Designing a minibinder for translation initiation factor IF-1

The target was bacterial translation initiation factor IF-1.

Target sequence: MSKKDVIRARGEVTEVLPDSMYRVKLDNDHDALCVASGRMRKNFIRVVVGDRVVVEFSPYDLTRGRIVYRET

Starting binder sequence: SMEKYKKIIADLFGEEVLKELLKYALEGVKDEEAFNSAFFNFIIWLTKNKGFSEFSPEERKIIFESFYKIVEALRKKLEELENQ

Here is the predicted structure of the unmutated complex.
């Protein structure tokens, strides 16, 4: 298991929100409010509606996620 | 031991929570992806049925640790059976 106690899940971006925030529908049908990771923002990686993404969550708070990777 | 964590969950959160935790833990034995999906789905169930969002930080840590340890124990047991 991850050394930093993170839960990874995959999903699709359903809404782009202000301040680098996104609504993501996870593959398990859960809606999560997500923010782009610092690395993604620093590298100007654009995320748009319909993109498939990998999201990391704290096991202690699954209502907020961090997008760490855009899958094509 | 798995029995320690089962008792902790039953004592703190009740037998229904233990039963659901064990169901999801079994689904999470295959690999890391299965673990993440199973844990996520278990927490969704807790949120809808037991108000997990109102659990203390300590309670949330106990739930994650217990789930993780039970999945580990199940994986080890399955590996032992496959080697017989």
């Amino acid at each position: 298991m991850s050394k930093k106690d993170v839960i990874r899940a995959r999903g699709e971006v359903t809404e782009v929100l202000p301040d680098s925030m996104y609504r993501v529908k996870l593959d398990n049908d859960h809606d999560a409010l997500c923010v782009a990771s610092g690395r993604m923002r620093k590298n100007f990686i654009r995320v748009v509606v319909g993109d498939r993404v990998v999201v990391e969550f704290s096991p202690y708070d699954l209502t907020r996620g961090r997008i760490v990777y855009r899958e094509t | 031991s798995m029995e320690k964590y089962k008792k902790i969950i039953a004592d703190l959160f009740g037998e229904e929570v233990l039963k659901e935790l064990l169901k999801y833990a079994l689904e999470g034995v295959k690999d890391e992806e299965a673990f993440n999906s199973a844990f996520f789905n278990f927490i969704i169930w807790l949120t809808k049925n037991k108000g997990f969002s109102e659990f203390s930080p300590e309670e949330r840590k106990i739930i994650f640790e217990s789930f993780y340890k039970i999945v580990e124990a199940l994986r080890k047991k399955l590996e032992e059976l496959e080697n017989q």

None of these binders was made or assayed; all structures and binding effects are predictions.

The first design introduced F40I into helix 3 of the binder. What F40 touched was unknown, because the starting binder could not be placed reliably on the target. Computed binding went up, making this the best design so far. I40 rested against target I7 and L62, which suggests that a compact, branched side chain suited this hydrophobic patch better than a bulky ring.

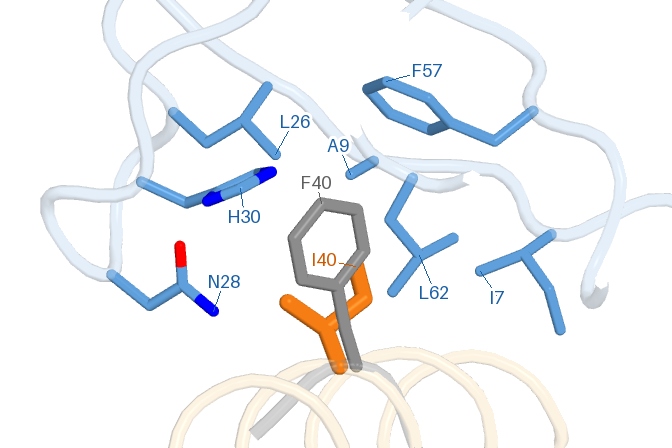
F40I among target I7, A9, L26, N28, H30, F57 and L62, with the old side chain gray, the new one orange and target residues blue. In every panel, a dashed line is a polar contact in that particular model; the text counts only contacts that most of the models share.

The next design added F39L in helix 3 and F64A in helix 4. F39 had touched target I7 and P59, and F64 target D5, P59 and Y60. The pair was predicted to bind much more weakly and was dropped. No reliable complex emerged. Removing both rings probably cost too much packing, although their effects could not be separated.

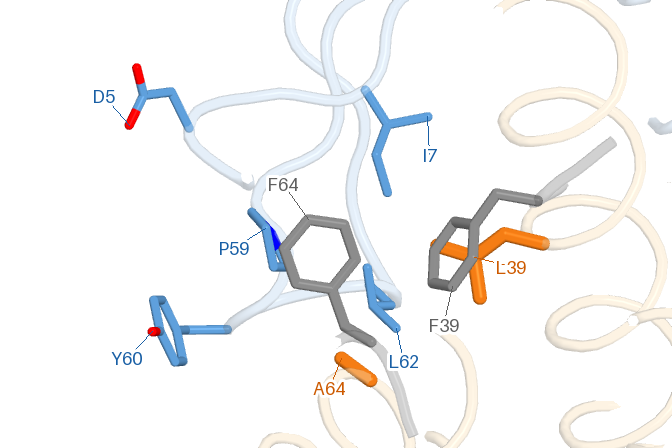
F39L and F64A with target D5, I7, P59, Y60 and L62.

F64K changed only the ring that lay against target D5, P59 and Y60. Computed binding fell sharply, so F64 stayed. The binder had no well-defined position, perhaps because a flexible, charged lysine could not replace phenylalanine against the target's proline and tyrosine rings.

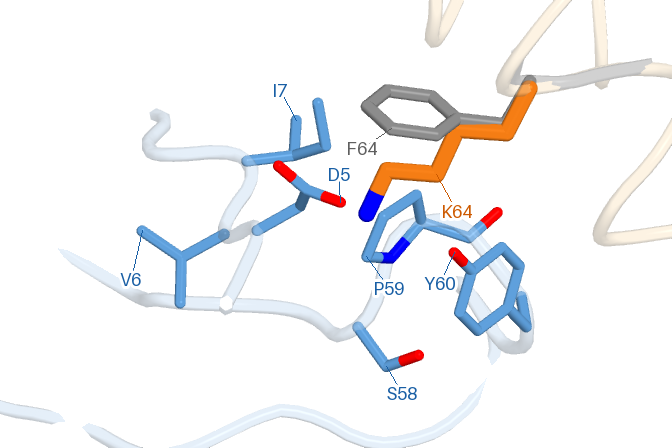
F64K laid onto the earlier design's pose, near target D5, I7, P59 and Y60.

In helix 3, I44L altered a residue that touched target H30. Predicted binding was essentially unchanged, and I44 was retained. Leucine met the same histidine, so this contact seemed indifferent to where the side chain branched.

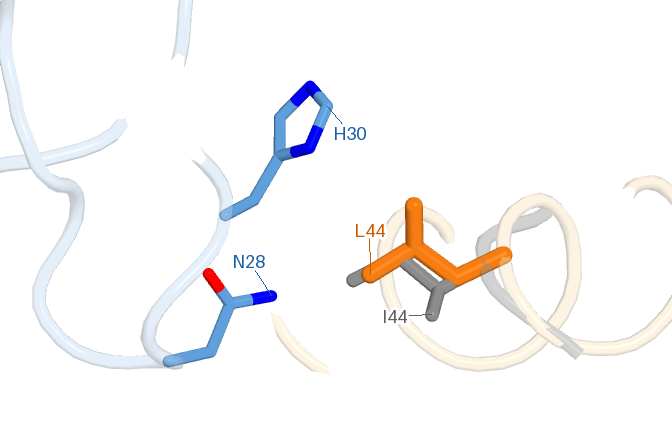
I44L beside target N28 and H30.

F39Y and K69E came together. F39 had lain against target I7 and P59, while K69, in helix 4, only grazed target M1. This design was predicted to bind much more tightly, and both mutations joined F40I in the best design so far. Y39 kept the ring's contacts and added a hydrogen bond to the backbone of target P59; E69 had no lasting partner. The hydroxyl may have anchored the ring, and the charge reversal may have suited the target's lysine-rich N-terminus, but neither mutation was tried alone.

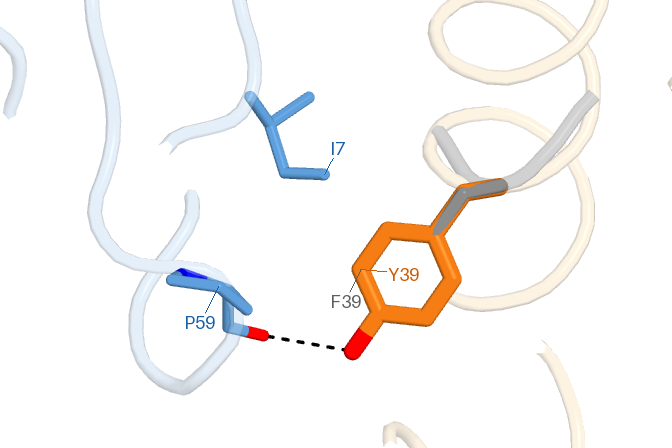
F39Y with target I7 and P59.

D11E in helix 1 and K77M in helix 4 changed residues with no persistent target contact. Computed binding stayed about level, and neither was kept. The new side chains did not engage the target either, which probably explains the result.

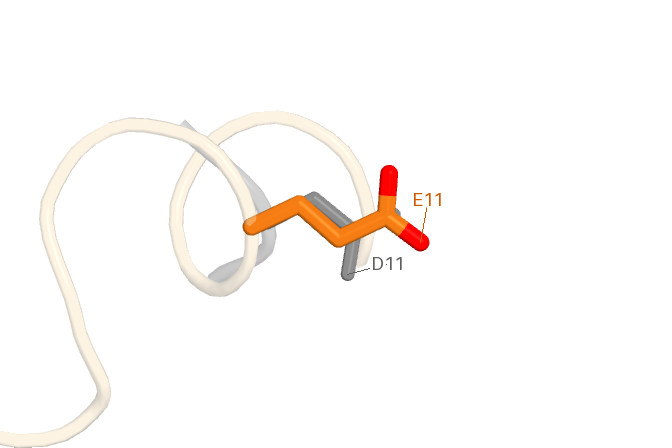
D11E, with no target residue close enough to be drawn.

F64V replaced a ring that now touched target K4, P59 and Y60. The design was predicted to bind more weakly and was set aside. Valine still reached target P59 and Y60, but not K4. Binder Y68 gained a hydrogen bond to the backbone of target K4, while binder N36 lost its bond to that lysine and binder R60 left target Y60. Valine seemed too small to support the same network as phenylalanine.

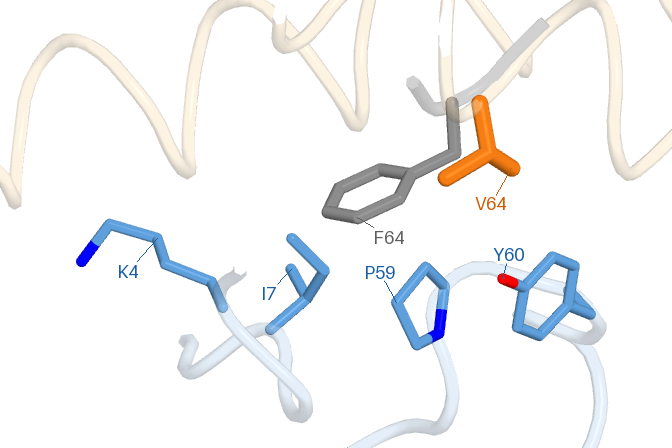
F64V near target K4, I7, P59 and Y60.

F35Y added a hydroxyl to a helix 3 ring resting on target K4. There was little change in predicted binding, so F35 remained. Y35 touched target M1 instead. Binder N36, F64 and Y68 lost contacts with target K4, and F64 picked up target D5. The contacts did not explain why this rearrangement mattered so little.

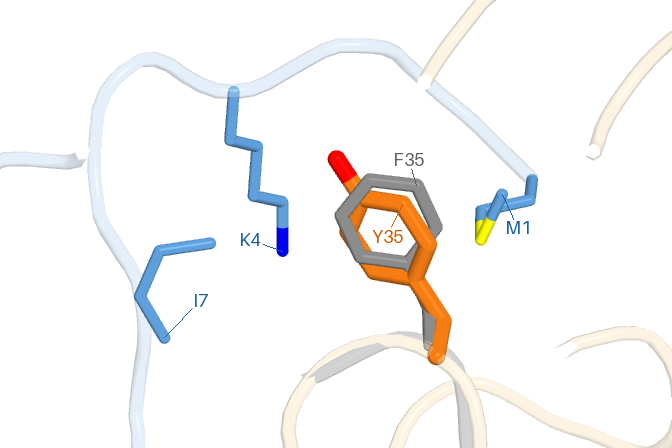
F35Y with target M1, K4 and I7.

Y39M replaced the tyrosine that touched target I7 and P59 and bonded to the P59 backbone. Computed binding went down steeply, and Y39 was kept. The complex could no longer be modelled with confidence. Methionine is hydrophobic, but it lacks the flat ring and hydroxyl that this site appeared to favor.

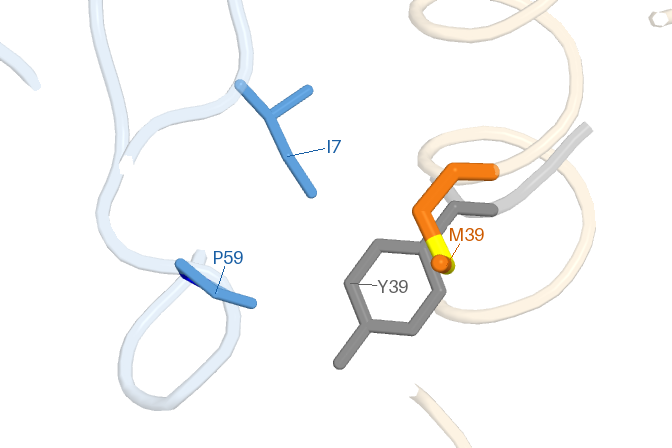
Y39M beside target I7 and P59.

Another design combined E65D and Y68P in helix 4. E65 had no regular partner on the target, whereas Y68 lay against target K4. Predicted to bind far more weakly, the design was discarded. It had no dependable placement. Proline may have disrupted the helix as well as removing the ring, though a contribution from E65D could not be excluded.

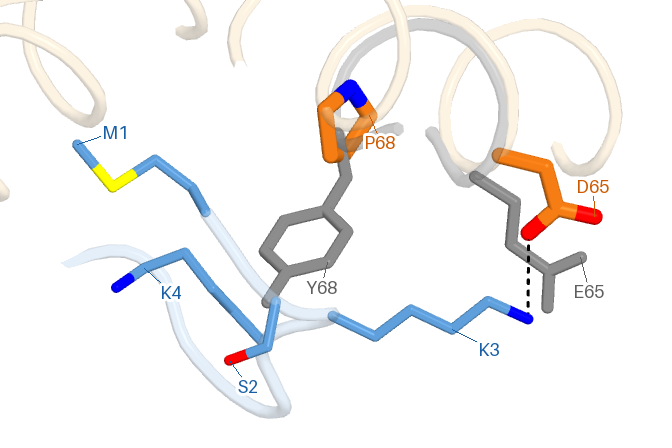
E65D and Y68P with target M1, S2, K3 and K4.

I40N put an amide where isoleucine had met target I7 and L62. A large drop in computed binding followed, and I40 stayed. No convincing arrangement of the two proteins was found. Asparagine is similar in size, so the likely cost was burying a polar group against hydrophobic side chains.

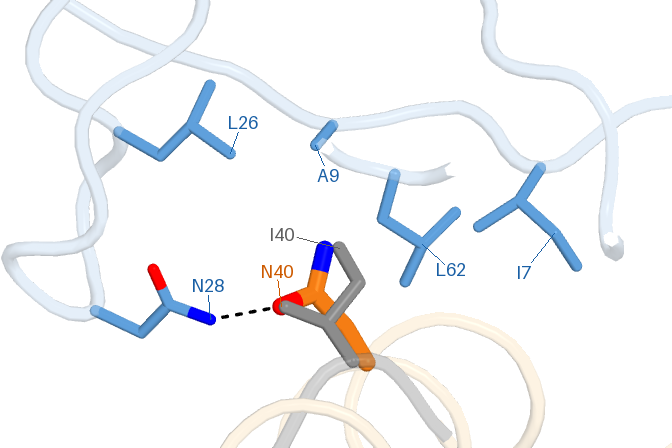
I40N among target I7, A9, L26, N28 and L62.

N36S shortened a helix 3 residue that touched target I7 and R8 and formed hydrogen bonds to target K4 and the R8 backbone. The design was predicted to bind more weakly and was not carried forward. Serine kept only the backbone bond. Binder F35 shifted from target K4 to I7, and binder E32 lost its salt bridge to target K4. Serine was probably too short to link both parts of the site.

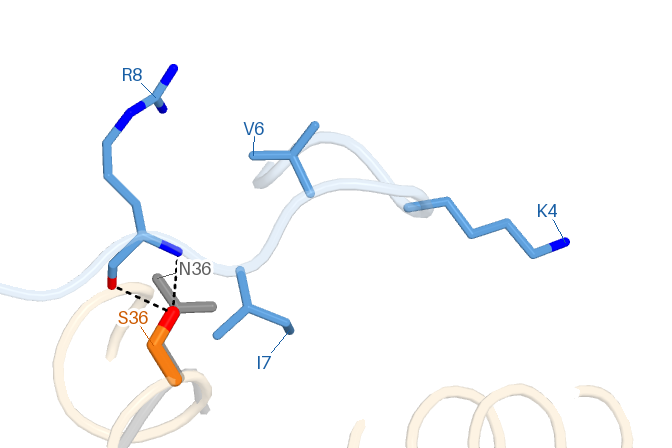
N36S near target K4, V6, I7 and R8.

Y39G removed the side chain that lay on target I7 and P59 and bonded to the latter's backbone. Computed binding fell far below that of the best design so far, which kept Y39. The binder's placement became uncertain. Glycine offers neither ring packing nor a hydroxyl, and it may also have loosened the helix.

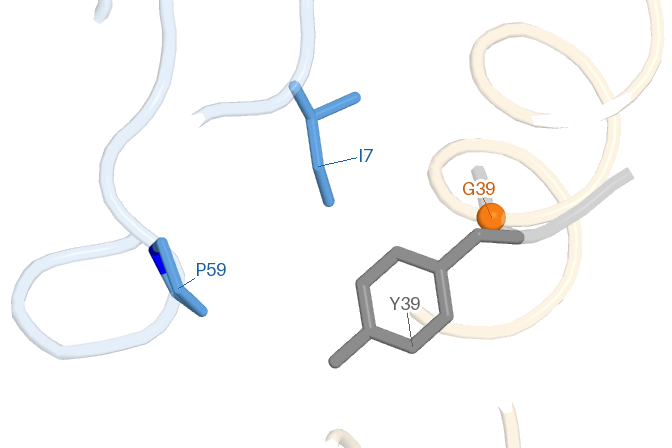
Y39G with target I7 and P59.

E32I replaced the helix 3 glutamate that formed a salt bridge with target K4. Computed binding went down, so E32 was retained. Isoleucine found no stable partner, and binder F35 and N36 also lost their contacts with target K4. The salt bridge may have held that flexible lysine within their reach.

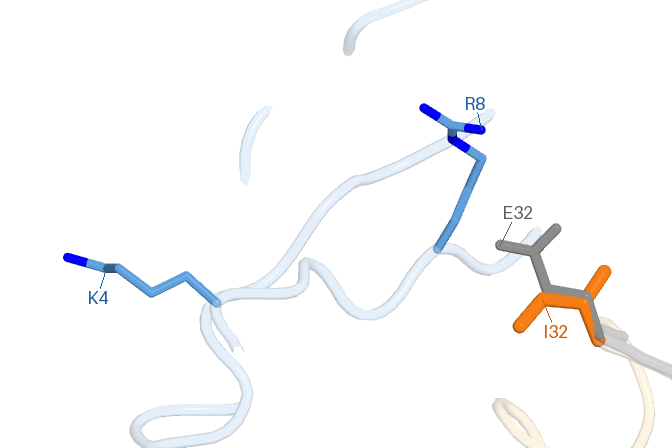
E32I beside target K4 and R8.

E33D and Y39K were paired in helix 3. E33 had formed a salt bridge with target R10, and Y39 had engaged target I7 and P59. The result was predicted to bind much more weakly, and both mutations were dropped. No trustworthy contacts could be assigned. Given Y39M and Y39G, losing tyrosine was a plausible cause, but the shorter acid was never examined alone.

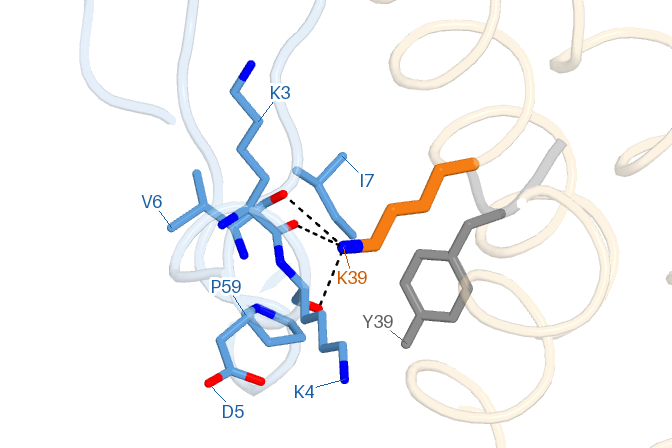
Y39K with target K3, K4, D5, V6, I7 and P59.

E33W put a large aromatic ring in place of the glutamate paired with target R10. Predicted binding held roughly steady, and E33 stayed. Tryptophan lay across target R8, A9 and R10, so broader packing apparently made up for the missing salt bridge.

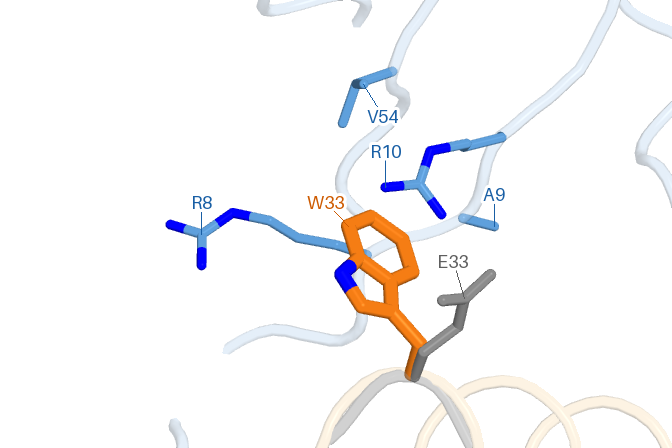
E33W near target R8, A9, R10 and V54.

P57L changed a helix 4 proline that had no sustained contact with the target. The design was predicted to bind more tightly and became the best design so far. L57 reached target Y60, and binder K61 now touched it too. More complete burial of this loop tyrosine probably helped, although removing proline may also have adjusted the helix.

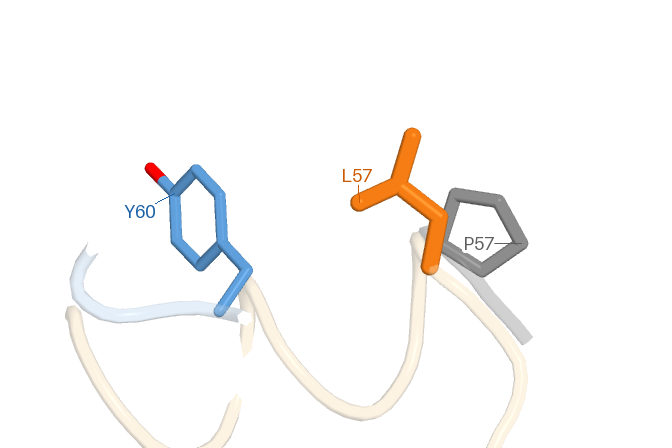
P57L beside target Y60.

The best design overall carried F39Y, F40I, P57L and K69E. It had a confidently modelled interface and was predicted to bind far more tightly than the starting binder.

Final binder sequence: SMEKYKKIIADLFGEEVLKELLKYALEGVKDEEAFNSAYINFIIWLTKNKGFSEFSLEERKIIFESFYEIVEALRKKLEELENQ

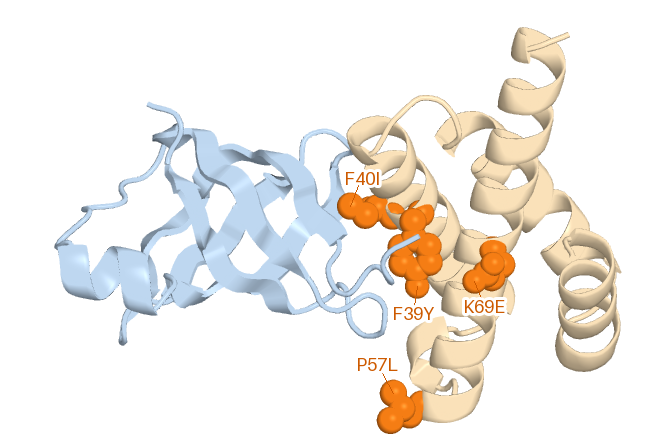
The whole final complex, with the target pale blue, the binder pale orange and side chains that differ from the start as orange spheres.

For this target, the predictions favored a hydrophobic center built from binder helices 3 and 4. That meant isoleucine at position 40 against target I7 and L62, and tyrosine at 39 against target I7 and P59, with a hydrogen bond to the P59 backbone. Phenylalanine at 64 spanned target K4, P59 and Y60, while leucine at 57 helped binder R60 and K61 cover target Y60.

Around that center, the predictions favored glutamate at binder position 32 to pair with target K4, and asparagine at 36 to link that lysine to the target R8 backbone. Binder positions 33, 35 and 44 tolerated tryptophan, tyrosine and leucine, respectively, without a computed gain. The changes to avoid were a bulky ring or polar amide at 40, loss of the ring at 39 or 64, a shorter side chain at 36, loss of the charge at 32 and, less certainly, proline in the middle of helix 4.